# Side-chain replacements in a minibinder against a ricin B lectin domain

The target was the ricin B lectin domain-containing protein from Fibularhizoctonia psychrophila.

Target sequence: MADITSGIVVTLVNVHFKGQHVDLQGANSTGNIQGHEGNGTAAQKWSFQSQGHGQYKVKSSISETFVYLGGGLQPGEGLTGDVQATLFGIEKISTHTVQITAGEHLAWTLDDKNAQIGVGEKNHSDVQFWTWAPA

Starting binder: SEEELNAELNAAQEEKKAAQRPYIDEGEGPLPREPYQRTPEAAALSPEERKRRRAEILAEHKRRVAEIRRRYQ

Computed backbone of the complex, before any changes:
């Protein structure tokens, strides 16, 4: 069975803020990446492209742009689309739920509905957990 | 409108990314093409001071985002 690490195109939904998809804001290939209600568009479709050693570029389905942290691996940095890519890790929480990590200490974090997704100190809070499905 | 809010937030993010770019450590970027050229000011800083400068830019950005959001709510 195909898994998120195989490079398939997936949707990602926050476990805590139910129904909140990882979304390129305004379908802007280099814009902010936010939580957003599901809408079935390519702005909410992503693939994890292995770079070896458990690290991945996360590619947007809209264009040849990737998830990027403009200030590097710092708590509170927000996710954006960019021609540059940040490398992320994947930690399996359950069959279809992952934590997406940045370096050893940070993970993708949604702080509120419709907020920009950022990175925060890695913990066991389900604001940092994402359910994936083949798109 | 939501479209106007999104446009302002995306513009702010582009300015923030541009402001931080000189302070990203060279050779570590995930660039498929060329490493960024640092400004002389950024090159003179230690890695720790460059990281501090990026954090300051982030903090200013977060204040700007809060101001933008208040105008739409």
């Amino acid at each position: 069975m195909a898994d998120i690490t195989s490079g398939i195109v997936v949707t990602l939904v926050n476990v805590h803020f139910k129904g909140q998809h990882v979304d390129l804001q305004g379908a802007n290939s280099t814009g902010n990446i936010q939580g957003h209600e599901g809408n079935g568009t390519a702005a909410q479709k992503w693939s994890f492209q292995s770079q070896g050693h458990g690290q991945y570029k996360v590619k947007s389905s809209i264009s040849e742009t990737f998830v990027y942290l403009g200030g590097g691996l710092q708590p509170g940095e927000g996710l954006t689309g960019d021609v540059q890519a940040t490398l992320f890790g994947i930690e399996k929480i359950s069959t279809h739920t992952v934590q997406i990590t940045a370096g050893e200490h940070l993970a993708w974090t949604l702080d509120d509905k419709n907020a920009q997704i950022g990175v925060g100190e890695k913990n066991h809070s389900d604001v940092q957990f994402w359910t994936w499905a083949p798109a | 409108s939501e479209e106007e809010l999104n446009a302002e937030l995306n513009a702010a993010q582009e300015e923030k990314k541009a402001a931080q770019r000189p302070y990203i450590d060279e050779g570590e970027g995930p660039l498929p093409r060329e490493p960024y050229q640092r400004t002389p000011e950024a090159a003179a800083l230690s890695p720790e001071e460059r990281k501090r400068r990026r954090a300051e830019i982030l903090a200013e950005h977060k204040r700007r985002v809060a101001e933008i959001r208040r105008r739409y709510q």

All structures and binding changes here were computed, and none was checked by experiment.

## Variant 1: Asn10→His

With Asn10→His, predicted binding was comparable to that of the starting design, the first parent. In the binder's first helix, Asn10 had hydrogen-bonded to target Gln25 and Asn32. Histidine bonded to target Asn28 and Thr30 instead, apparently an even trade, and was not kept.

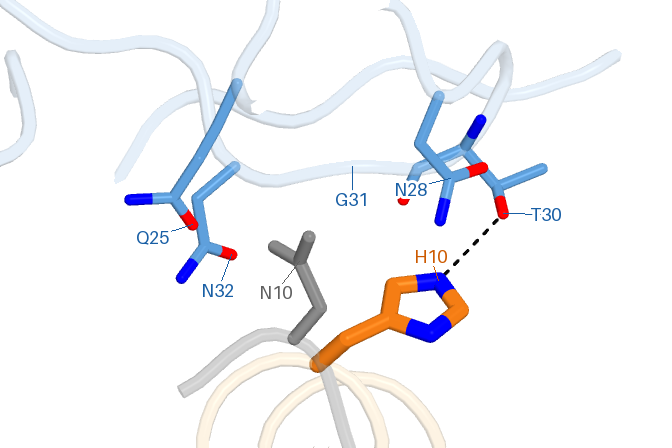
Asn10→His beside target Gln25, Asn28, Thr30 and Asn32, with the old side chain gray, the new one orange and target residues blue. Throughout, dashed lines are the polar contacts of just the one model drawn; some don't hold up in repeat predictions, and the text doesn't count them.

## Variant 2: Leu58→Met + Lys62→Arg

For Leu58→Met + Lys62→Arg, the computed verdict was severe impairment. In the parent's third helix, Leu58 rested against target Gly76 and Glu77, and Lys62 hydrogen-bonded to the Gly76 backbone. The variant could not be placed reliably on the target, and neither replacement could be blamed individually.

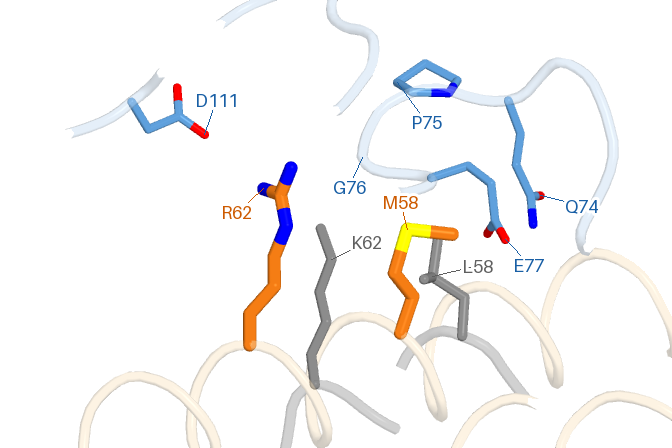
Leu58→Met + Lys62→Arg near target Gly76 and Glu77.

## Variant 3: Lys16→Ile

Relative to the parent, Lys16→Ile was predicted to bind far worse. Lys16, in the first helix, had formed a salt bridge with target Glu77. Isoleucine has no charge to offer, which may explain why no dependable binding arrangement emerged.

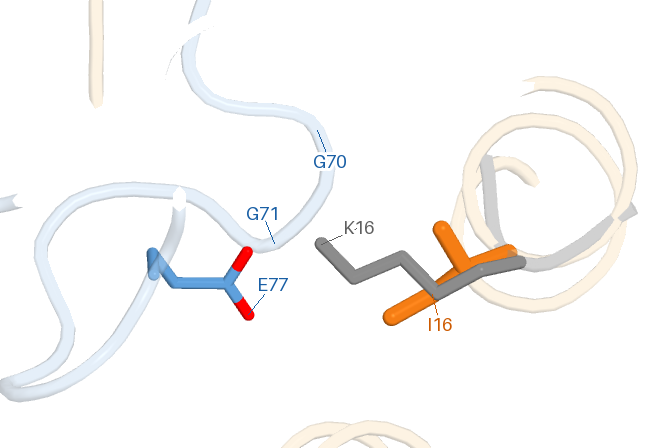
Lys16→Ile, overlaid on the parent's pose, near target Gly70, Gly71 and Glu77.

## Variant 4: Asn10→His + Lys17→Gln + Pro30→Phe

When the binder took on Asn10→His + Lys17→Gln + Pro30→Phe, its modelled engagement was enhanced, making this the new parent. His10 bonded to the target's Thr30 backbone and lay against Gly31. Gln17 simply leaned on target Gly70, giving up lysine's salt bridge to Asp82 and hydrogen bonds to Thr30, Thr80 and Gly81. In the binder's loop, Pro30 had rested on target Gln84 and Ala85, whereas Phe30 only grazed Tyr68, Ala85 and Thr86. These contacts did not explain the gain.

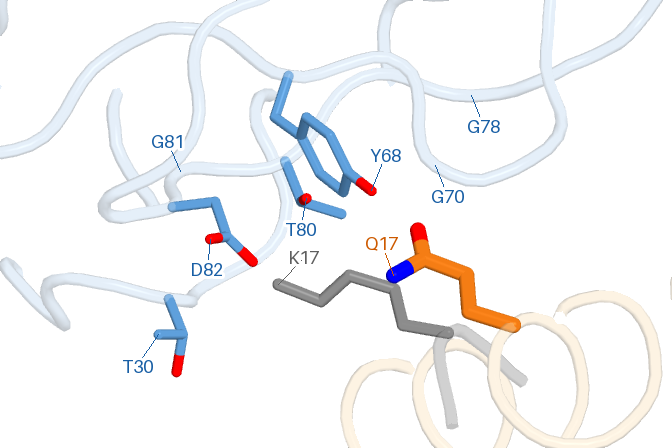
Lys17→Gln among target Thr30, Tyr68, Gly70, Thr80 and Asp82.

## Variant 5: His10→Asn + Pro32→Lys + Lys51→Met

With His10→Asn + Pro32→Lys + Lys51→Met, expected binding was much poorer. Asn10 swapped the backbone hydrogen bond from target Thr30 to Asn32. Lys32, in the loop, lost proline's faint touch on target Gln84, while Met51 in the third helix made firmer contact with target Gln74. Removing proline may have loosened the loop, but that replacement was not isolated.

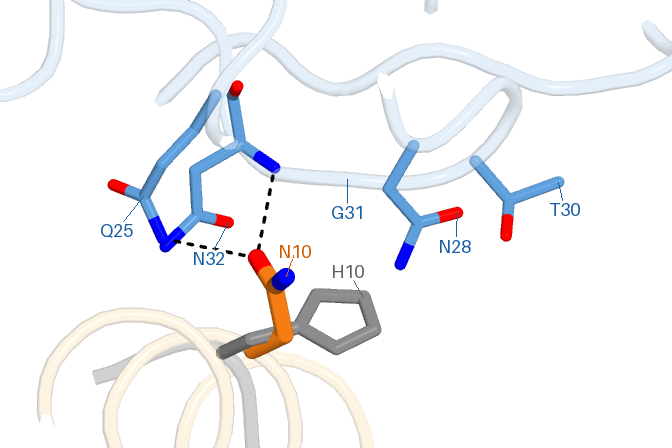
His10→Asn beside target Thr30, Gly31 and Asn32.

## Variant 6: His10→Tyr

For His10→Tyr, the computed verdict was essentially no change, so the parent stayed. Like histidine, tyrosine hydrogen-bonded to target Thr30 and lay against Gly31, suggesting that either polar ring could serve.

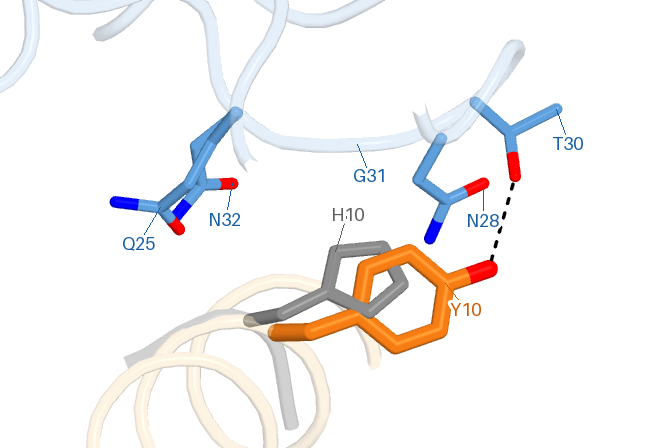
His10→Tyr beside target Thr30 and Gly31.

## Variant 7: Glu14→Gln

Relative to the parent, Glu14→Gln was predicted to bind better and was carried forward. In the first helix, Glu14 had only brushed target Thr30. Gln14 hydrogen-bonded to that residue's backbone, although binder His10 lost some contact there. An amide can donate a hydrogen bond to a backbone carbonyl and a carboxylate cannot, a plausible reason for the gain.

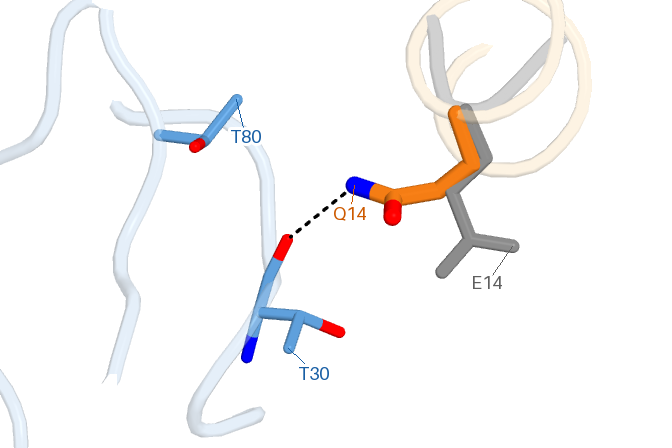
Glu14→Gln near target Thr30 and Thr80.

## Variant 8: Gln20→Arg

When the binder took on Gln20→Arg, its modelled engagement was impaired. Gln20, in the first helix, had hydrogen-bonded to target Glu77. Arginine made a salt bridge there and reached the Pro75 backbone, but contacts rearranged along the helix: binder Gln13 left target Thr80, and binder His10 traded a bond to target Thr30 for one to Asn32. The longer side chain may have displaced the helix.

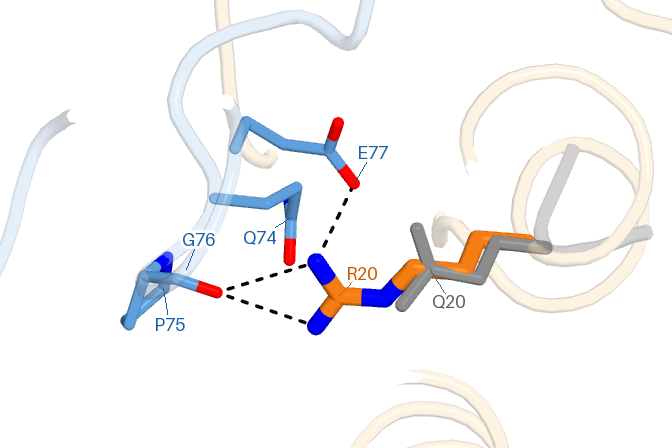
Gln20→Arg near target Pro75 and Glu77, with the parent overlaid on the new pose.

## Variant 9: His10→Asn + Gln20→Tyr + Gly29→Lys

With His10→Asn + Gln20→Tyr + Gly29→Lys, expected binding was far poorer, and no trustworthy pose emerged. In the parent, His10 had bonded to target Thr30, Gln20 to Glu77, and the loop's Gly29 to Leu87, backbone to backbone. Tyrosine might have crowded the interface, or lysine strained the loop, but the effects could not be separated.

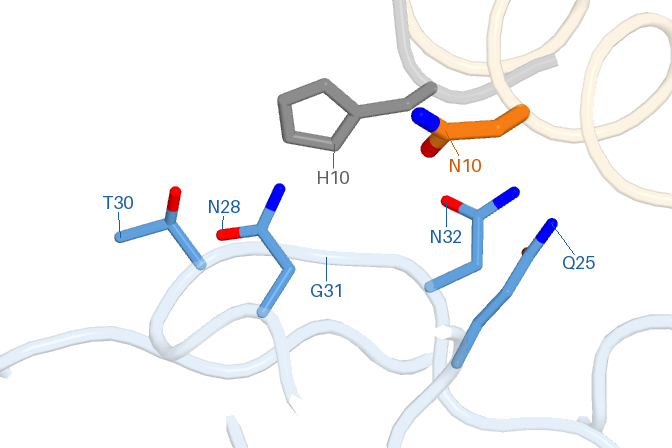
His10→Asn near target Asn28, Thr30 and Asn32.

## Variant 10: Asn6→Gln + Phe30→Met

For Asn6→Gln + Phe30→Met, the computed verdict was improvement, and this became the parent. Gln6, early in the first helix, still touched target Gln25 but lost asparagine's hydrogen bond. Phe30 had only skimmed target Leu87, whereas Met30 settled against Tyr68 and Gly70. Binder Leu31 also gained contact with target Leu87 and a backbone hydrogen bond to Ala85. Flexible methionine may have seated the loop better, though it was not tested alone.

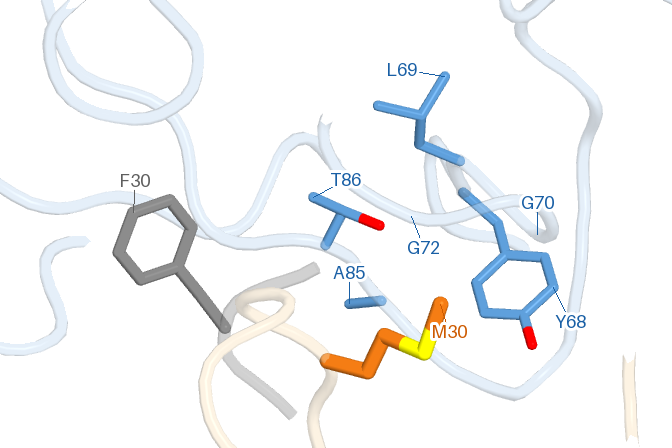
Phe30→Met near target Tyr68, Gly70 and Ala85, with the parent overlaid on the new pose.

## Variant 11: Ile24→Ser

Relative to the parent, Ile24→Ser was predicted to bind worse. The loop's Ile24 had covered target Gly71, while serine made no lasting contact. Binder Glu28 also lost target Gly72 and Leu73, and binder Gly29 lost its bond to target Leu87. Isoleucine's nonpolar bulk probably helped brace the loop against this glycine-rich surface.

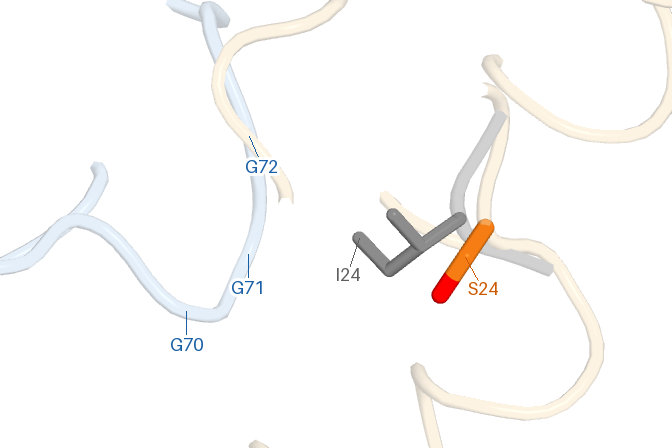
Ile24→Ser beside target Gly70, Gly71 and Gly72.

## Variant 12: Ile24→Val + Leu58→Gln

When the binder took on Ile24→Val + Leu58→Gln, its modelled engagement was weakened. Valine still covered target Gly71. Gln58 gained a hydrogen bond to the target's Gly76 backbone but lost leucine's contact with Glu77, and binder Gln20 lost its Glu77 bond too. Either replacement could have been responsible.

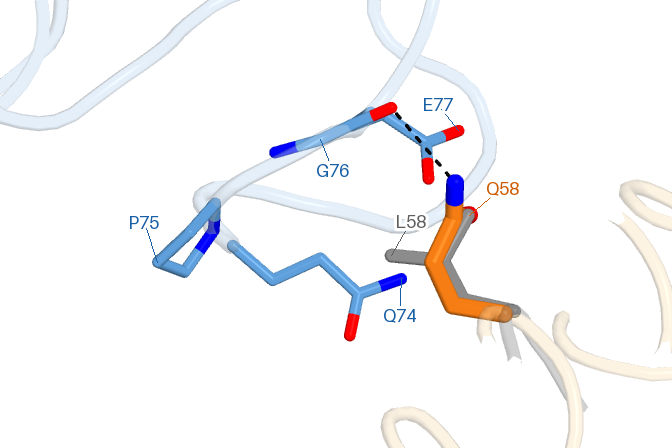
Leu58→Gln beside target Gly76 and Glu77.

## Variant 13: Gln20→Arg

With Gln20→Arg made in the current parent, expected binding was far poorer. Arginine again replaced glutamine's hydrogen bond to target Glu77 with a salt bridge and reached the Pro75 backbone. The pose shifted, binder His10 lost a bond to target Thr30, and binder Gln13 lifted off target Asn32 and Thr80. An attractive charge pair seemingly could not pay for that disruption.

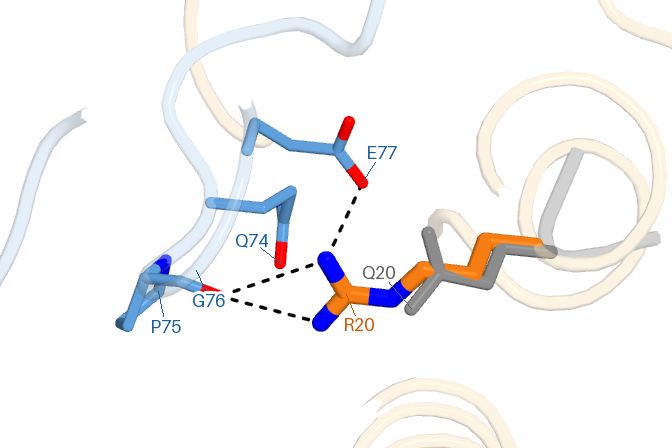
Gln20→Arg near target Pro75 and Glu77, with the parent superimposed on the new pose.

## Variant 14: Gln17→Ala

For Gln17→Ala, the computed verdict was impairment. Gln17 had leaned on target Gly70, while alanine kept no consistent contact. The position probably needed enough length to span the gap from the first helix.

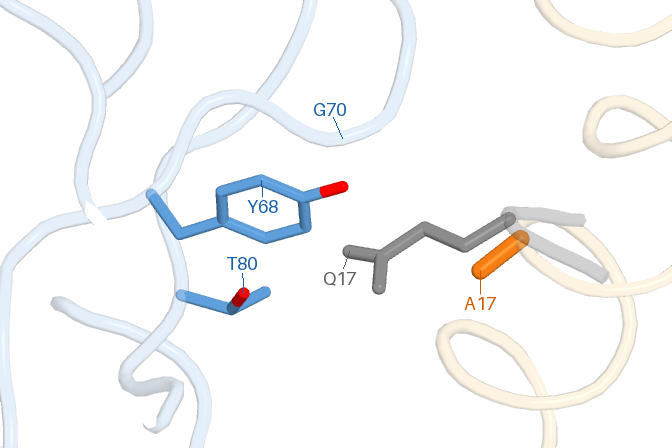
Gln17→Ala near target Tyr68, Gly70 and Thr80.

## Variant 15: Gln13→His

Relative to the parent, Gln13→His was predicted to bind far worse. In the first helix, Gln13 had nestled against target Asn32 and Thr80 while hydrogen-bonding to Gln116. Histidine kept only that bond, and binder Glu28 and Met30 lost contacts as well. The rigid ring probably fitted less well than the flexible amide.

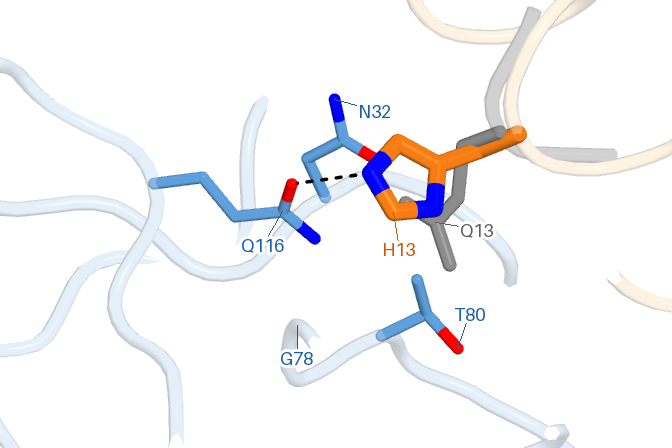
Gln13→His among target Asn32, Thr80 and Gln116.

## Variant 16: Glu34→Gln

When the binder took on Glu34→Gln, its modelled engagement was preserved, and the parent stayed. The loop's Glu34 had made no persistent contact. Glutamine touched and hydrogen-bonded to target Gln84, but perhaps gained little over bonding to water.

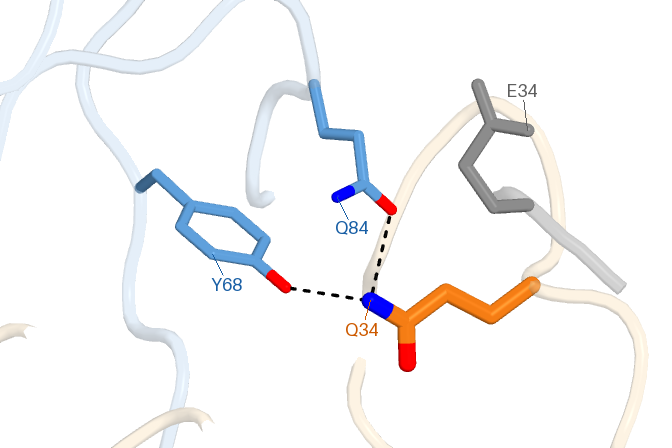
Glu34→Gln near target Tyr68 and Gln84.

## Variant 17: Ile24→Met + Ala55→Asp

With Ile24→Met + Ala55→Asp, expected binding was poorer. Met24 still covered target Gly71, and Asp55 in the third helix, like alanine, only grazed target Gln74. The losses lay elsewhere: binder Met30 left target Gly70, and binder Arg54 lost its bond to the target's Gly71 backbone.

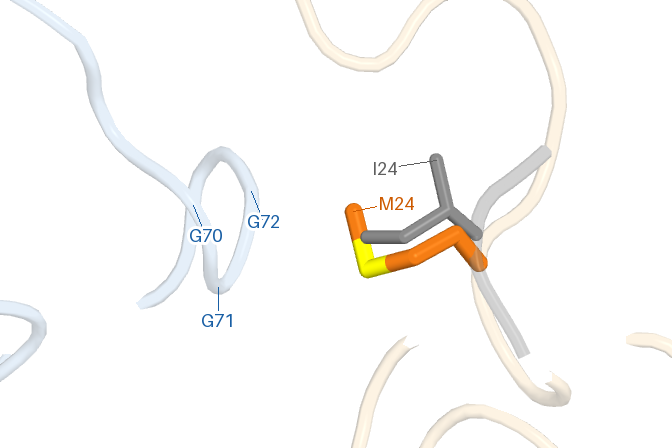
Ile24→Met beside target Gly70, Gly71 and Gly72.

## Variant 18: Ala55→Asp

For Ala55→Asp alone, the computed verdict was impairment, so Met24 need not have caused the previous loss. The marginal contact with target Gln74 remained, while binder Glu28 stopped resting on target Gly72. The contacts offered no clear explanation, though aspartate is less favorable than alanine within a helix.

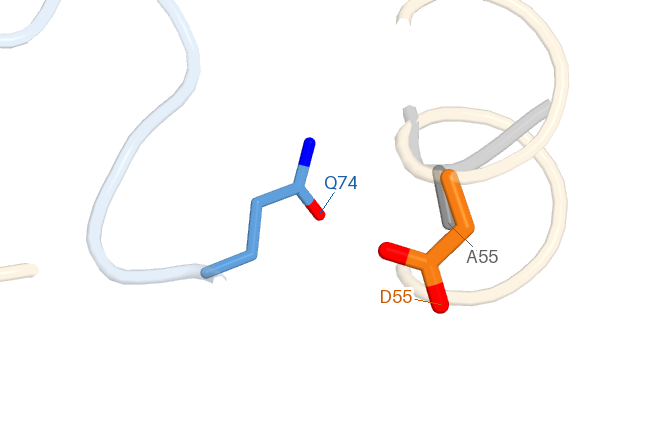
Ala55→Asp beside target Gln74.

## What the predictions favor at this target

The best design was variant 10, predicted to bind far better than the start and modelled with a confident interface. It carried Asn6→Gln + Asn10→His + Glu14→Gln + Lys17→Gln + Pro30→Met.

Final binder: SEEELQAELHAAQQEKQAAQRPYIDEGEGMLPREPYQRTPEAAALSPEERKRRRAEILAEHKRRVAEIRRRYQ

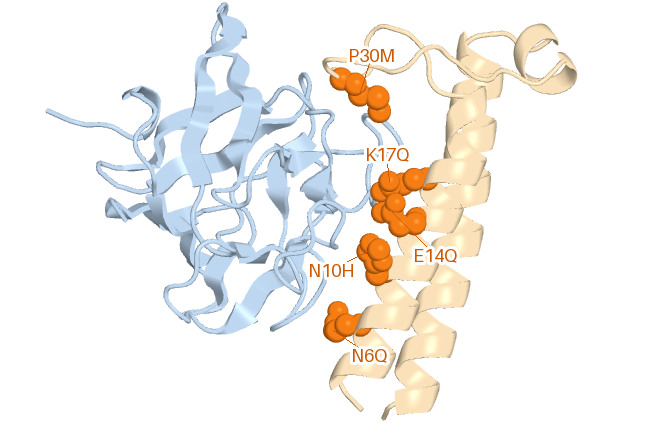
The final complex, with the target pale blue, the binder pale orange and side chains that differ from the start as orange spheres.

Along the binder's first helix, the predictions favored mostly neutral polar side chains: histidine or tyrosine at 10 and glutamine at 14 for target Thr30, Gln13 between target Asn32, Thr80 and Gln116, and Gln17 reaching target Gly70. Target Glu77 was best served by binder Lys16 and Gln20 together.

In the binder's loop, they favored nonpolar cover, with Ile24 over target Gly71 and Met30 against target Tyr68 and Gly70, alongside backbone bonds from binder Gly29 and Leu31 to target Leu87 and Ala85. In the third helix, Arg54, Leu58 and Lys62 held the target's loop from Gly71 to Glu77, though none was varied alone.

The binder replacements to avoid, by these predictions, were histidine at 13, isoleucine at 16, alanine at 17, arginine at 20, serine at 24 and aspartate at 55. Even a new salt bridge came with weaker predicted binding when it unsettled the contacts already in place.